The target is the Sm domain of probable small nuclear ribonucleoprotein Sm D1 from Caenorhabditis elegans.

Target sequence: KLVRFLMKLSHETVNIELKNGTQVSGTIMGVDVAMNTHLRAVSMTVKNKEPVKLDTLSIRGNNIRYIILPDPL

Starting antibody Fv, numbered sequentially along each chain: VH: EVQLVQSGAEVKKPGSSVKVSCKASGYNLIGSILHWVRQAPGQGLEWIGEIELVLDSIKYNQKFKDRATLTVDKSTSTAYMELSSLRSEDTAVYYCARLGGENGHFVLGVWGQGTLVTVSS VL: DIQMTQSPSSVSASVGDRVTITCKASQSIDDYLAWYQQKPGKSPKLLIYKDNNRASGVPSRFSDSGSGTDFTLTISSLQPEDFATYFCQQDYGDSPTFGGGTKVEIK

Modelled complex:
Amino acid sequence: KLVRFLMKLSHETVNIELKNGTQVSGTIMGVDVAMNTHLRAVSMTVKNKEPVKLDTLSIRGNNIRYIILPDPL
Amino acid sequence: EVQLVQSGAEVKKPGSSVKVSCKASGYNLIGSILHWVRQAPGQGLEWIGEIELVLDSIKYNQKFKDRATLTVDKSTSTAYMELSSLRSEDTAVYYCARLGGENGHFVLGVWGQGTLVTVSS
Amino acid sequence: DIQMTQSPSSVSASVGDRVTITCKASQSIDDYLAWYQQKPGKSPKLLIYKDNNRASGVPSRFSDSGSGTDFTLTISSLQPEDFATYFCQQDYGDSPTFGGGTKVEIK
């Protein structure tokens, strides 16, 4: 149910916290039923490090702690 | 054009180890999930494992977990697969392949050229 | 692990023939299946992924059908460049698995 909602968020920019504390900001290209997530235009911040820019990032759903959706939803 | 370029063929003795490299041409691998797959002569494909390069999150096929090691050198954007305690049945072409989104689907759309590892006395 | 059983292991066919290859999963994989083509000495090449999506440059004579456990790759009119080995792959669970392959040979 939540996954189906997230699958509709293509082209939305989101913030994702990973289970290891890494923060990711990027635009969703796709989400599948296991919450595996593809992003573009990514800014990634490992805990206590400077942000790193990536063109794309693929994240296995089991590494996601939560996704922060854009305002307003 | 995106390519995965692998290290060259190797001939190894039983009991030794091999380390195969995989590097992207034209982009940075760091945002990718990379699979390692092998194909013995005349055989189908066998999954060894995957590494999520940013997170160093690794999954192994249980068959290989005691002998395979997946690593990445983030400074060179190069992934490695090391297989130890080689036997003759480990003779195969070893591939890296990038798992990437295509219209929201996770597919192995980019493959390395393959690295032949021959294990013989 | 989800087992992928592919049949036939080989097929002998002529140019213009319709070729059908099947792949059966040991449990439902929804539509999380991809098909690859591999020519001798080359890396696998993605053909089709779920929802009958053809990869860039793949001609329309290639199609797939099925969902759940039973999947079919069809080549509607075989061309000389289609003689190759074909295999399916699932990525529904945590560990992908591959079918054993189907070699399409000249009759």

The structures and binding effects described here, however plausible, are computed rather than measured.

The first candidate, VH Val54Arg in CDR-H2, is expected to reduce affinity sharply relative to the starting template. Valine rests against target Met44 and Leu57, whereas the arginine variant cannot be placed reliably on the target. A long, charged side chain probably suits this hydrophobic patch poorly.

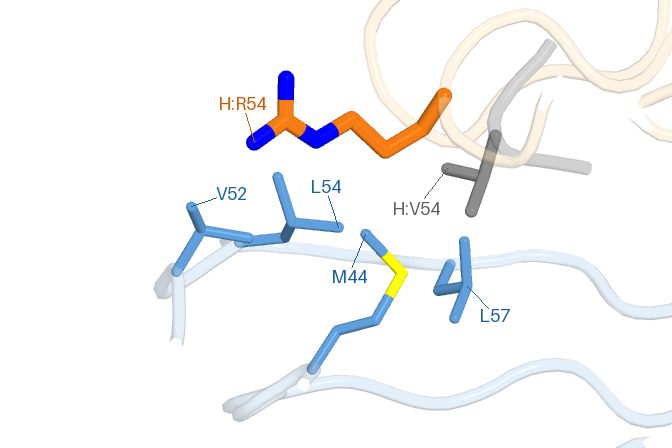
VH Val54Arg near target Met44 and Leu57, with the old side chain gray, the new one orange and target residues blue. Each close-up shows one of several predicted models, with close polar atoms joined by dashes; the description keeps to bonds found in a majority of the models.

VH Ile33Leu, in CDR-H1, is also expected to reduce affinity greatly. Isoleucine lies against target Ser58 and Arg60, and with leucine no dependable binding mode emerges. Since the two are isomers, the likely cause is shape: isoleucine branches closer to the backbone and fills the space differently.

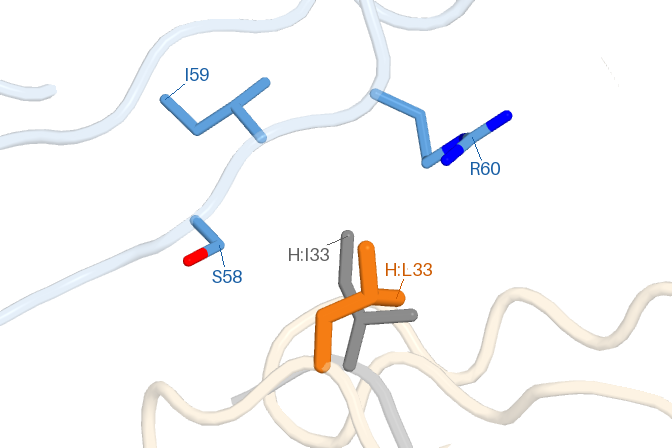
VH Ile33Leu beside target Ser58, Ile59 and Arg60.

With VH Glu52Gln in CDR-H2, affinity is expected to stay about the same. Glutamate touches target Ile59 and hydrogen-bonds to Asn63 and the Arg60 backbone, while glutamine bonds to the target Ser58 backbone instead. Elsewhere, VH Gly31 loses its hydrogen bond, and one like-charge pairing gives way to another. These changes appear to balance, and the template is unchanged.

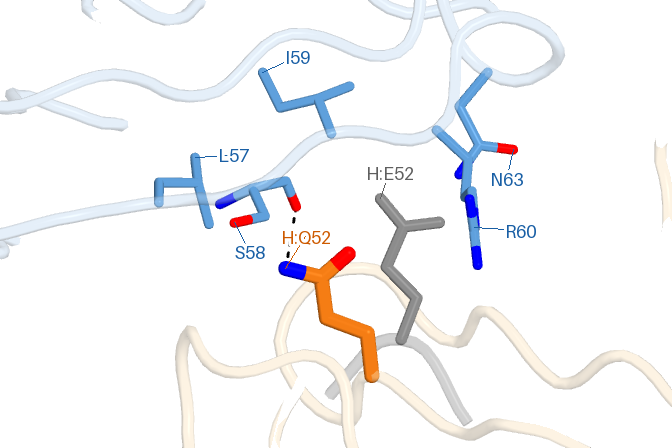
VH Glu52Gln with target Ser58, Ile59, Arg60 and Asn63.

The CDR-H1 mutation VH Gly31Ile is expected to reduce affinity severely. Glycine makes a backbone-to-backbone hydrogen bond with target Ser58, and the candidate has no convincing docked arrangement. Such a bond brings two main chains close together, which may leave little room for a branched side chain.

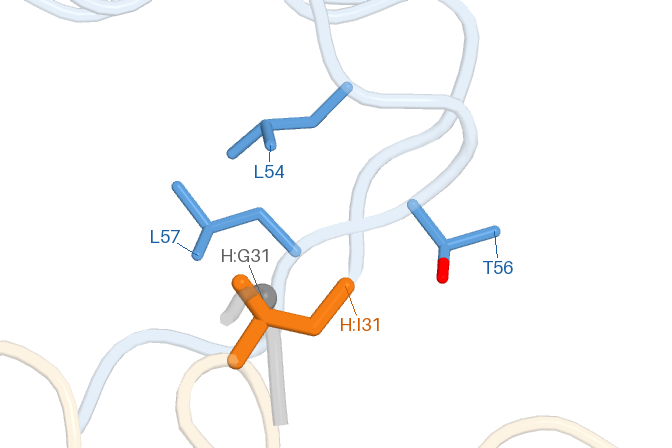
VH Gly31Ile near target Leu54, Thr56 and Leu57.

In CDR-H3, VH Leu99Glu is expected to enhance affinity. Leucine only grazes target His38, Ser58 and Arg60, but glutamate sits against His38 and forms a salt bridge with Arg60, which already pairs with VH Glu50. Better charge complementarity seems to outweigh the losses nearby, including the bond from VH Glu52 to that arginine's backbone. This candidate becomes the template.

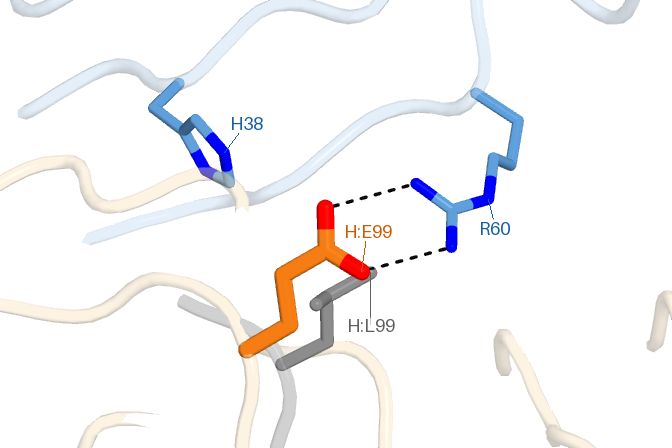
VH Leu99Glu with target His38 and Arg60.

Combining VH Ile33Asp with VL Tyr32Trp and VL Lys50Val is expected to reduce affinity greatly. In the template, the isoleucine meets target Ser58 and Arg60, the tyrosine meets target Asp32 and Val33, and the lysine just reaches target Met7. The candidate's placement is too uncertain to assign new contacts. The earlier sensitivity of VH position 33 makes it a suspect, but the three effects cannot be separated.

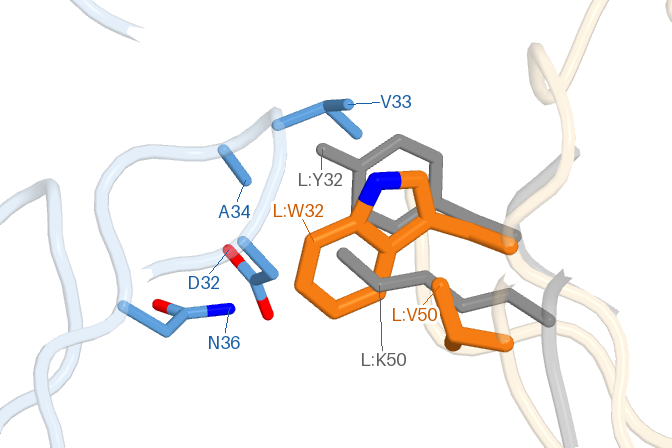
VL Tyr32Trp and Lys50Val with target Asp32 and Val33, the old binder superimposed on the new pose.

VH Leu55Lys is expected to reduce affinity by a wide margin. This CDR-H2 leucine nestles against target Leu18, Asn20 and Asn63, and lysine leaves the complex without a well-defined arrangement. Lysine has a long hydrocarbon stem, but its charged tip is probably costly to shield from water beside target Leu18.

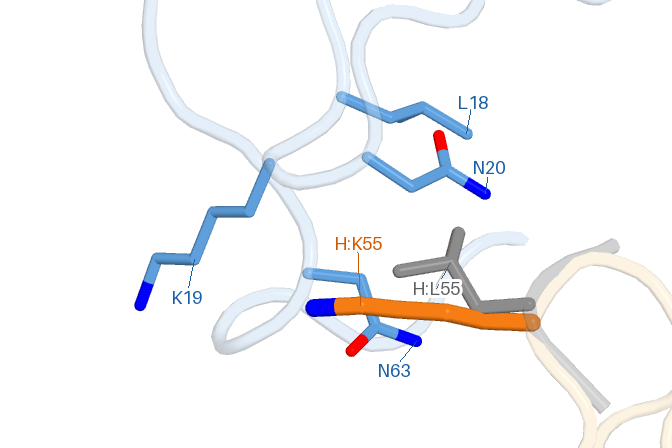
VH Leu55Lys near target Leu18, Asn20 and Asn63.

The next candidate carries VH Ser32Thr, Glu99Ile and His105Glu, and is expected to reduce affinity steeply. Isoleucine cannot keep the salt bridge to target Arg60, VH position 105 loses a backbone hydrogen bond to target His38, and VH position 32 loses its faint contact with target Ser58. The binder shifts and finds other backbone bonds, apparently without making up the difference. Losing the salt bridge plausibly contributes, though it is not isolated here.

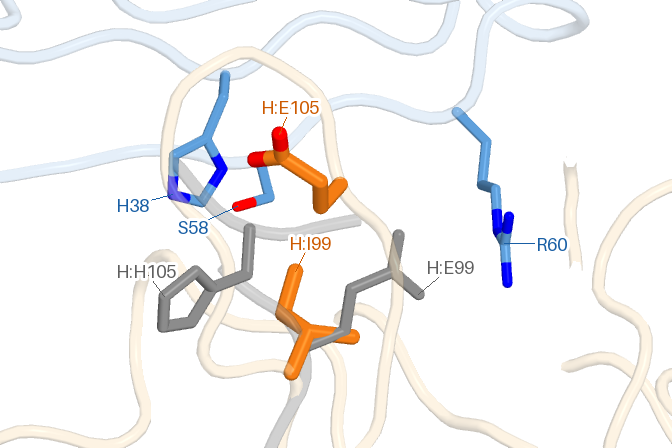
VH Glu99Ile and His105Glu with target His38, Ser58 and Arg60.

VH Gly101Phe in CDR-H3 is expected to enhance affinity slightly. Glycine hardly engages the target, whereas the aromatic ring covers target Met29, Gly30 and His38. The binder moves, bringing VH Phe106 onto target Thr37 but giving up contacts that VH Asn28, Val54 and Leu55 make with target Leu54, Leu18 and Asn20, respectively. That trade may explain why the gain is small. The mutation joins the template.

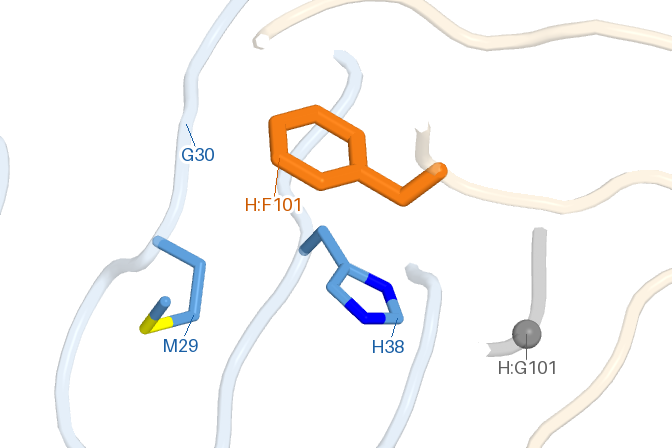
VH Gly101Phe with target Met29, Gly30 and His38, the old binder superimposed on the new pose.

Together, VH Ile30Leu, Glu52Gln and Ser57Glu are expected to enhance affinity. In this template VH Glu52 only brushes target Ser58, and glutamine, whose amide can donate a hydrogen bond, now bonds to that residue's backbone. VH position 57 exchanges a hydrogen bond to target Asn63 for packing against it, and VH Leu30 has no lasting contact. The new bond is an attractive explanation, but the same glutamine was neutral in the starting template, so no single mutation can be credited. All three are carried forward.

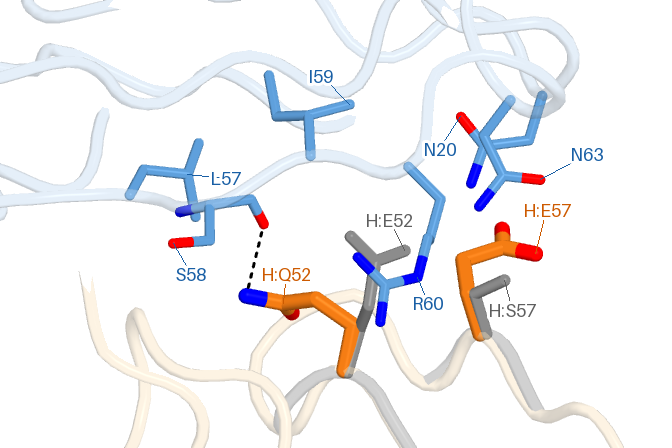
VH Glu52Gln and Ser57Glu with target Ser58, Arg60 and Asn63.

VH Gln52His is expected to reduce affinity. Histidine preserves the bond to the target Ser58 backbone, and VH Glu57 gains one to target Asn63, but VH Ile33 no longer rests on Ser58. The rigid ring may satisfy the same partner at the expense of neighboring packing.

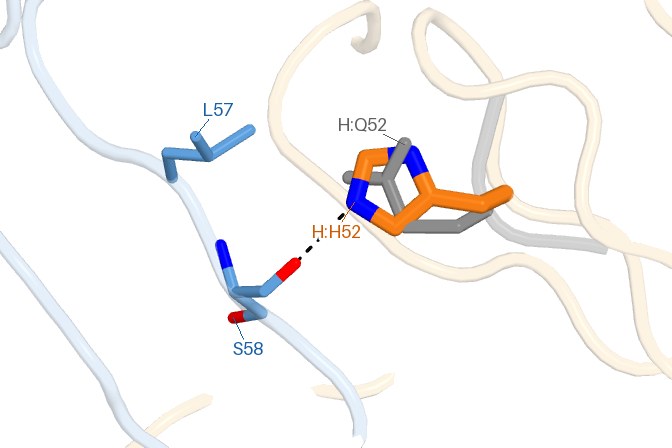
VH Gln52His beside target Leu57 and Ser58.

A candidate with VH Glu57Ser, Gly104Tyr and Val107Ala is expected to reduce affinity greatly. Neither the serine nor the alanine holds a target contact. The tyrosine reaches target Met29, Gly30 and His38, the patch that VH Phe101 already uses. Meanwhile, VH Gly31 and Ile33 lose their hold on target Ser58, and VH Leu55 leaves target Leu18. A second ring on this patch may disturb the rest of the interface, although the other mutations could share responsibility.

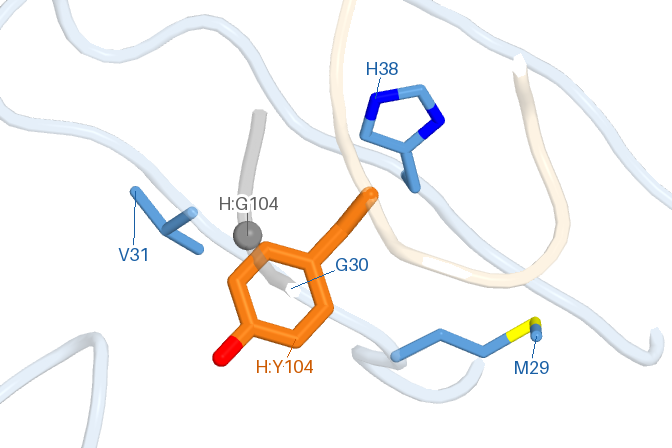
VH Gly104Tyr with target Met29, Gly30 and His38, the old binder superimposed on the new pose.

VH Glu57Tyr is expected to leave affinity essentially unchanged. The side chain moves its contact from target Asn63 to Arg60, and VH Leu30 gains one with target Leu54. These may offset the loss of the VH Gly31 and Ile33 interactions with target Ser58. The template keeps glutamate.

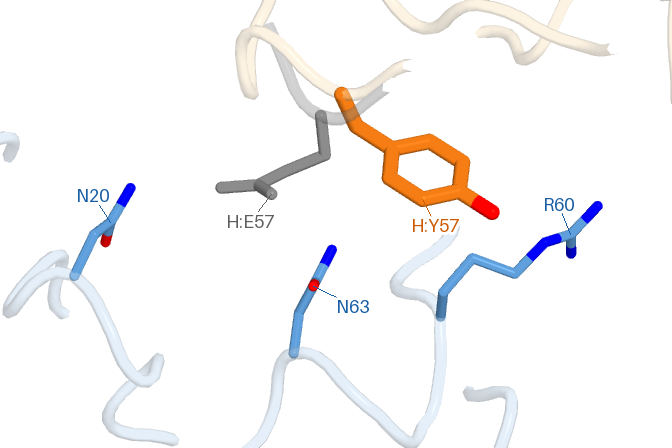
VH Glu57Tyr near target Asn20, Arg60 and Asn63.

Introducing VH Val54Trp is expected to reduce affinity. Valine touches target Met44, and tryptophan extends to target Val52 and Leu54 as well. However, VH Gln52 switches its backbone partner from target Ser58 to Arg60, and VH Phe106 loses target Asp32. The patch seems to accept hydrophobic bulk more readily than it did arginine, while still favoring compact valine.

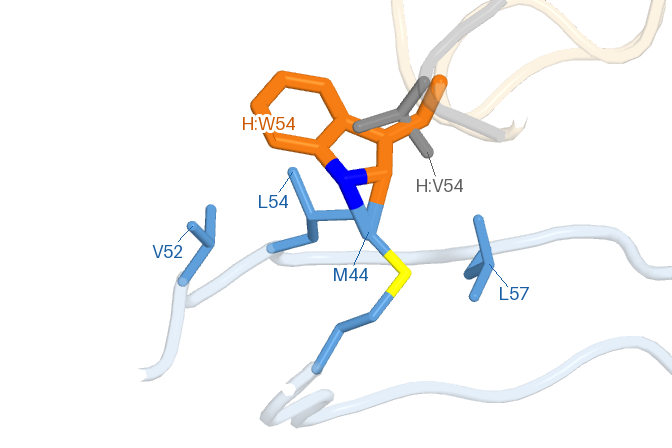
VH Val54Trp with target Met44, Val52 and Leu54.

The combination of VH Gly31Tyr, Phe101Val and Phe106Ser is expected to reduce affinity sharply. Tyrosine reaches target Met44 and Leu54 but forfeits the backbone bond to Ser58, and valine keeps target Met29 and His38 but not Gly30. Serine merely skims target His38, where phenylalanine also spanned Asp32, Asn36 and Thr37. The binder shifts, and a new salt bridge from VL Asp30 to target Arg4 apparently cannot repay the combined losses.

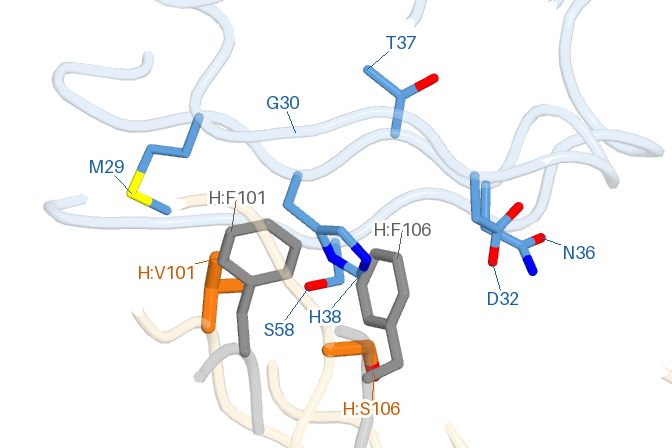
VH Phe101Val and Phe106Ser with target Met29, Gly30, Asp32, Asn36, Thr37 and His38.

Little change in affinity is expected from VH Glu57Ala. Alanine gives up most of the contact with target Asn63, while VH Gln52 leaves target Ser58 to bond with Asn63 and the Arg60 backbone. Since tyrosine is tolerated too, VH position 57 seems not to need a negative charge. The template is retained.

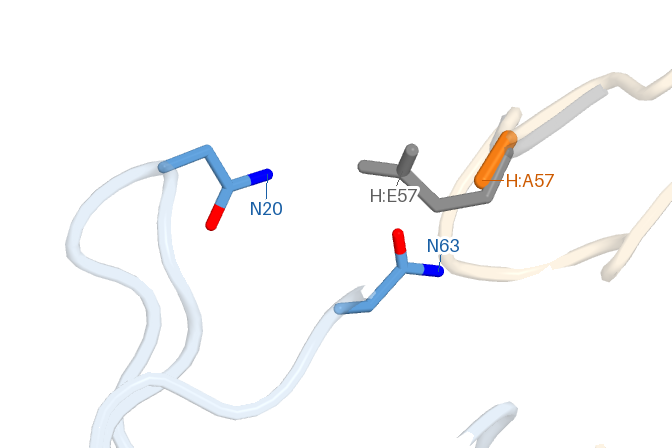
VH Glu57Ala near target Asn20 and Asn63.

VH Ile33Gln is expected to reduce affinity. Glutamine stays against target Arg60 and replaces packing on target Ser58 with a hydrogen bond to its backbone, and further contacts appear elsewhere. The contacts alone do not explain the decline, though it agrees with a preference for isoleucine's shape here.

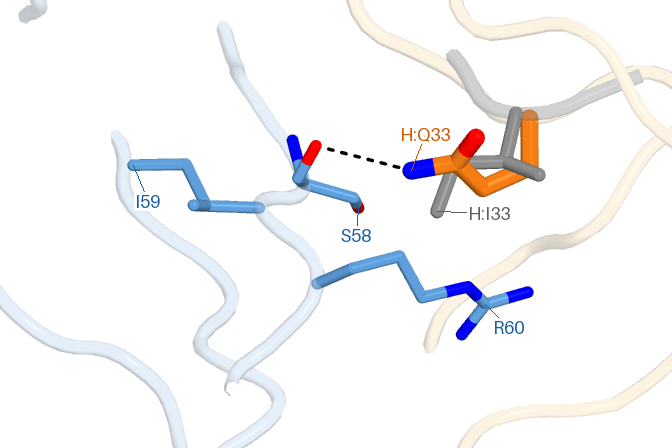
VH Ile33Gln beside target Ser58, Ile59 and Arg60.

The best design is therefore the template carrying VH Ile30Leu, Glu52Gln, Ser57Glu, Leu99Glu and Gly101Phe, with VL unchanged. Together these mutations are expected to enhance affinity greatly over the starting Fv, and the interface is predicted with confidence.

Final sequence: VH: EVQLVQSGAEVKKPGSSVKVSCKASGYNLLGSILHWVRQAPGQGLEWIGEIQLVLDEIKYNQKFKDRATLTVDKSTSTAYMELSSLRSEDTAVYYCAREGFENGHFVLGVWGQGTLVTVSS VL: DIQMTQSPSSVSASVGDRVTITCKASQSIDDYLAWYQQKPGKSPKLLIYKDNNRASGVPSRFSDSGSGTDFTLTISSLQPEDFATYFCQQDYGDSPTFGGGTKVEIK

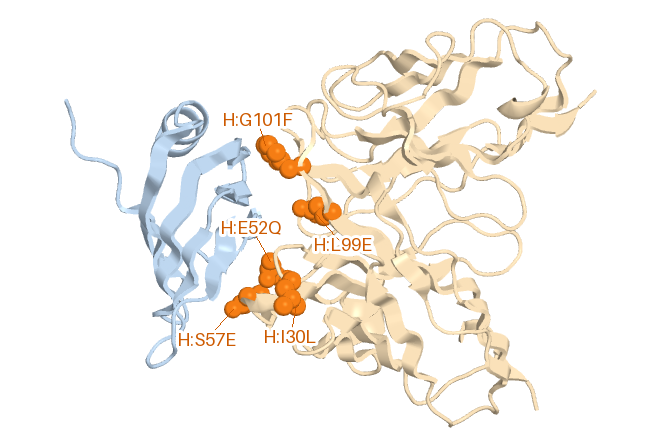
The final complex, with the target pale blue, the binder pale orange and side chains that differ from the start as orange spheres.

The predictions favor a binder organized around target Ser58 and Arg60. Acidic side chains at VH positions 50 and 99 pair with the arginine, VH Gly31 and Gln52 bond to the serine's backbone, and VH Ile33 lies against both. Aromatic rings cover the surface around target His38, with VH Phe101 on Met29 and Gly30, VH Phe106 on Asp32, Asn36 and Thr37, and VL Tyr32 on nearby Val33. Aliphatic VH Val54 and Leu55 suit target Met44 and Leu18, while VH position 57 accepts quite varied side chains.

The predictions disfavor positive charge at VH positions 54 and 55, tryptophan at 54, histidine at 52, bulk at 31 and every tested replacement of VH Ile33, even leucine. Added contacts alone are a poor guide: the single mutations expected to enhance affinity give a complementary side chain to a position that scarcely touched the target before.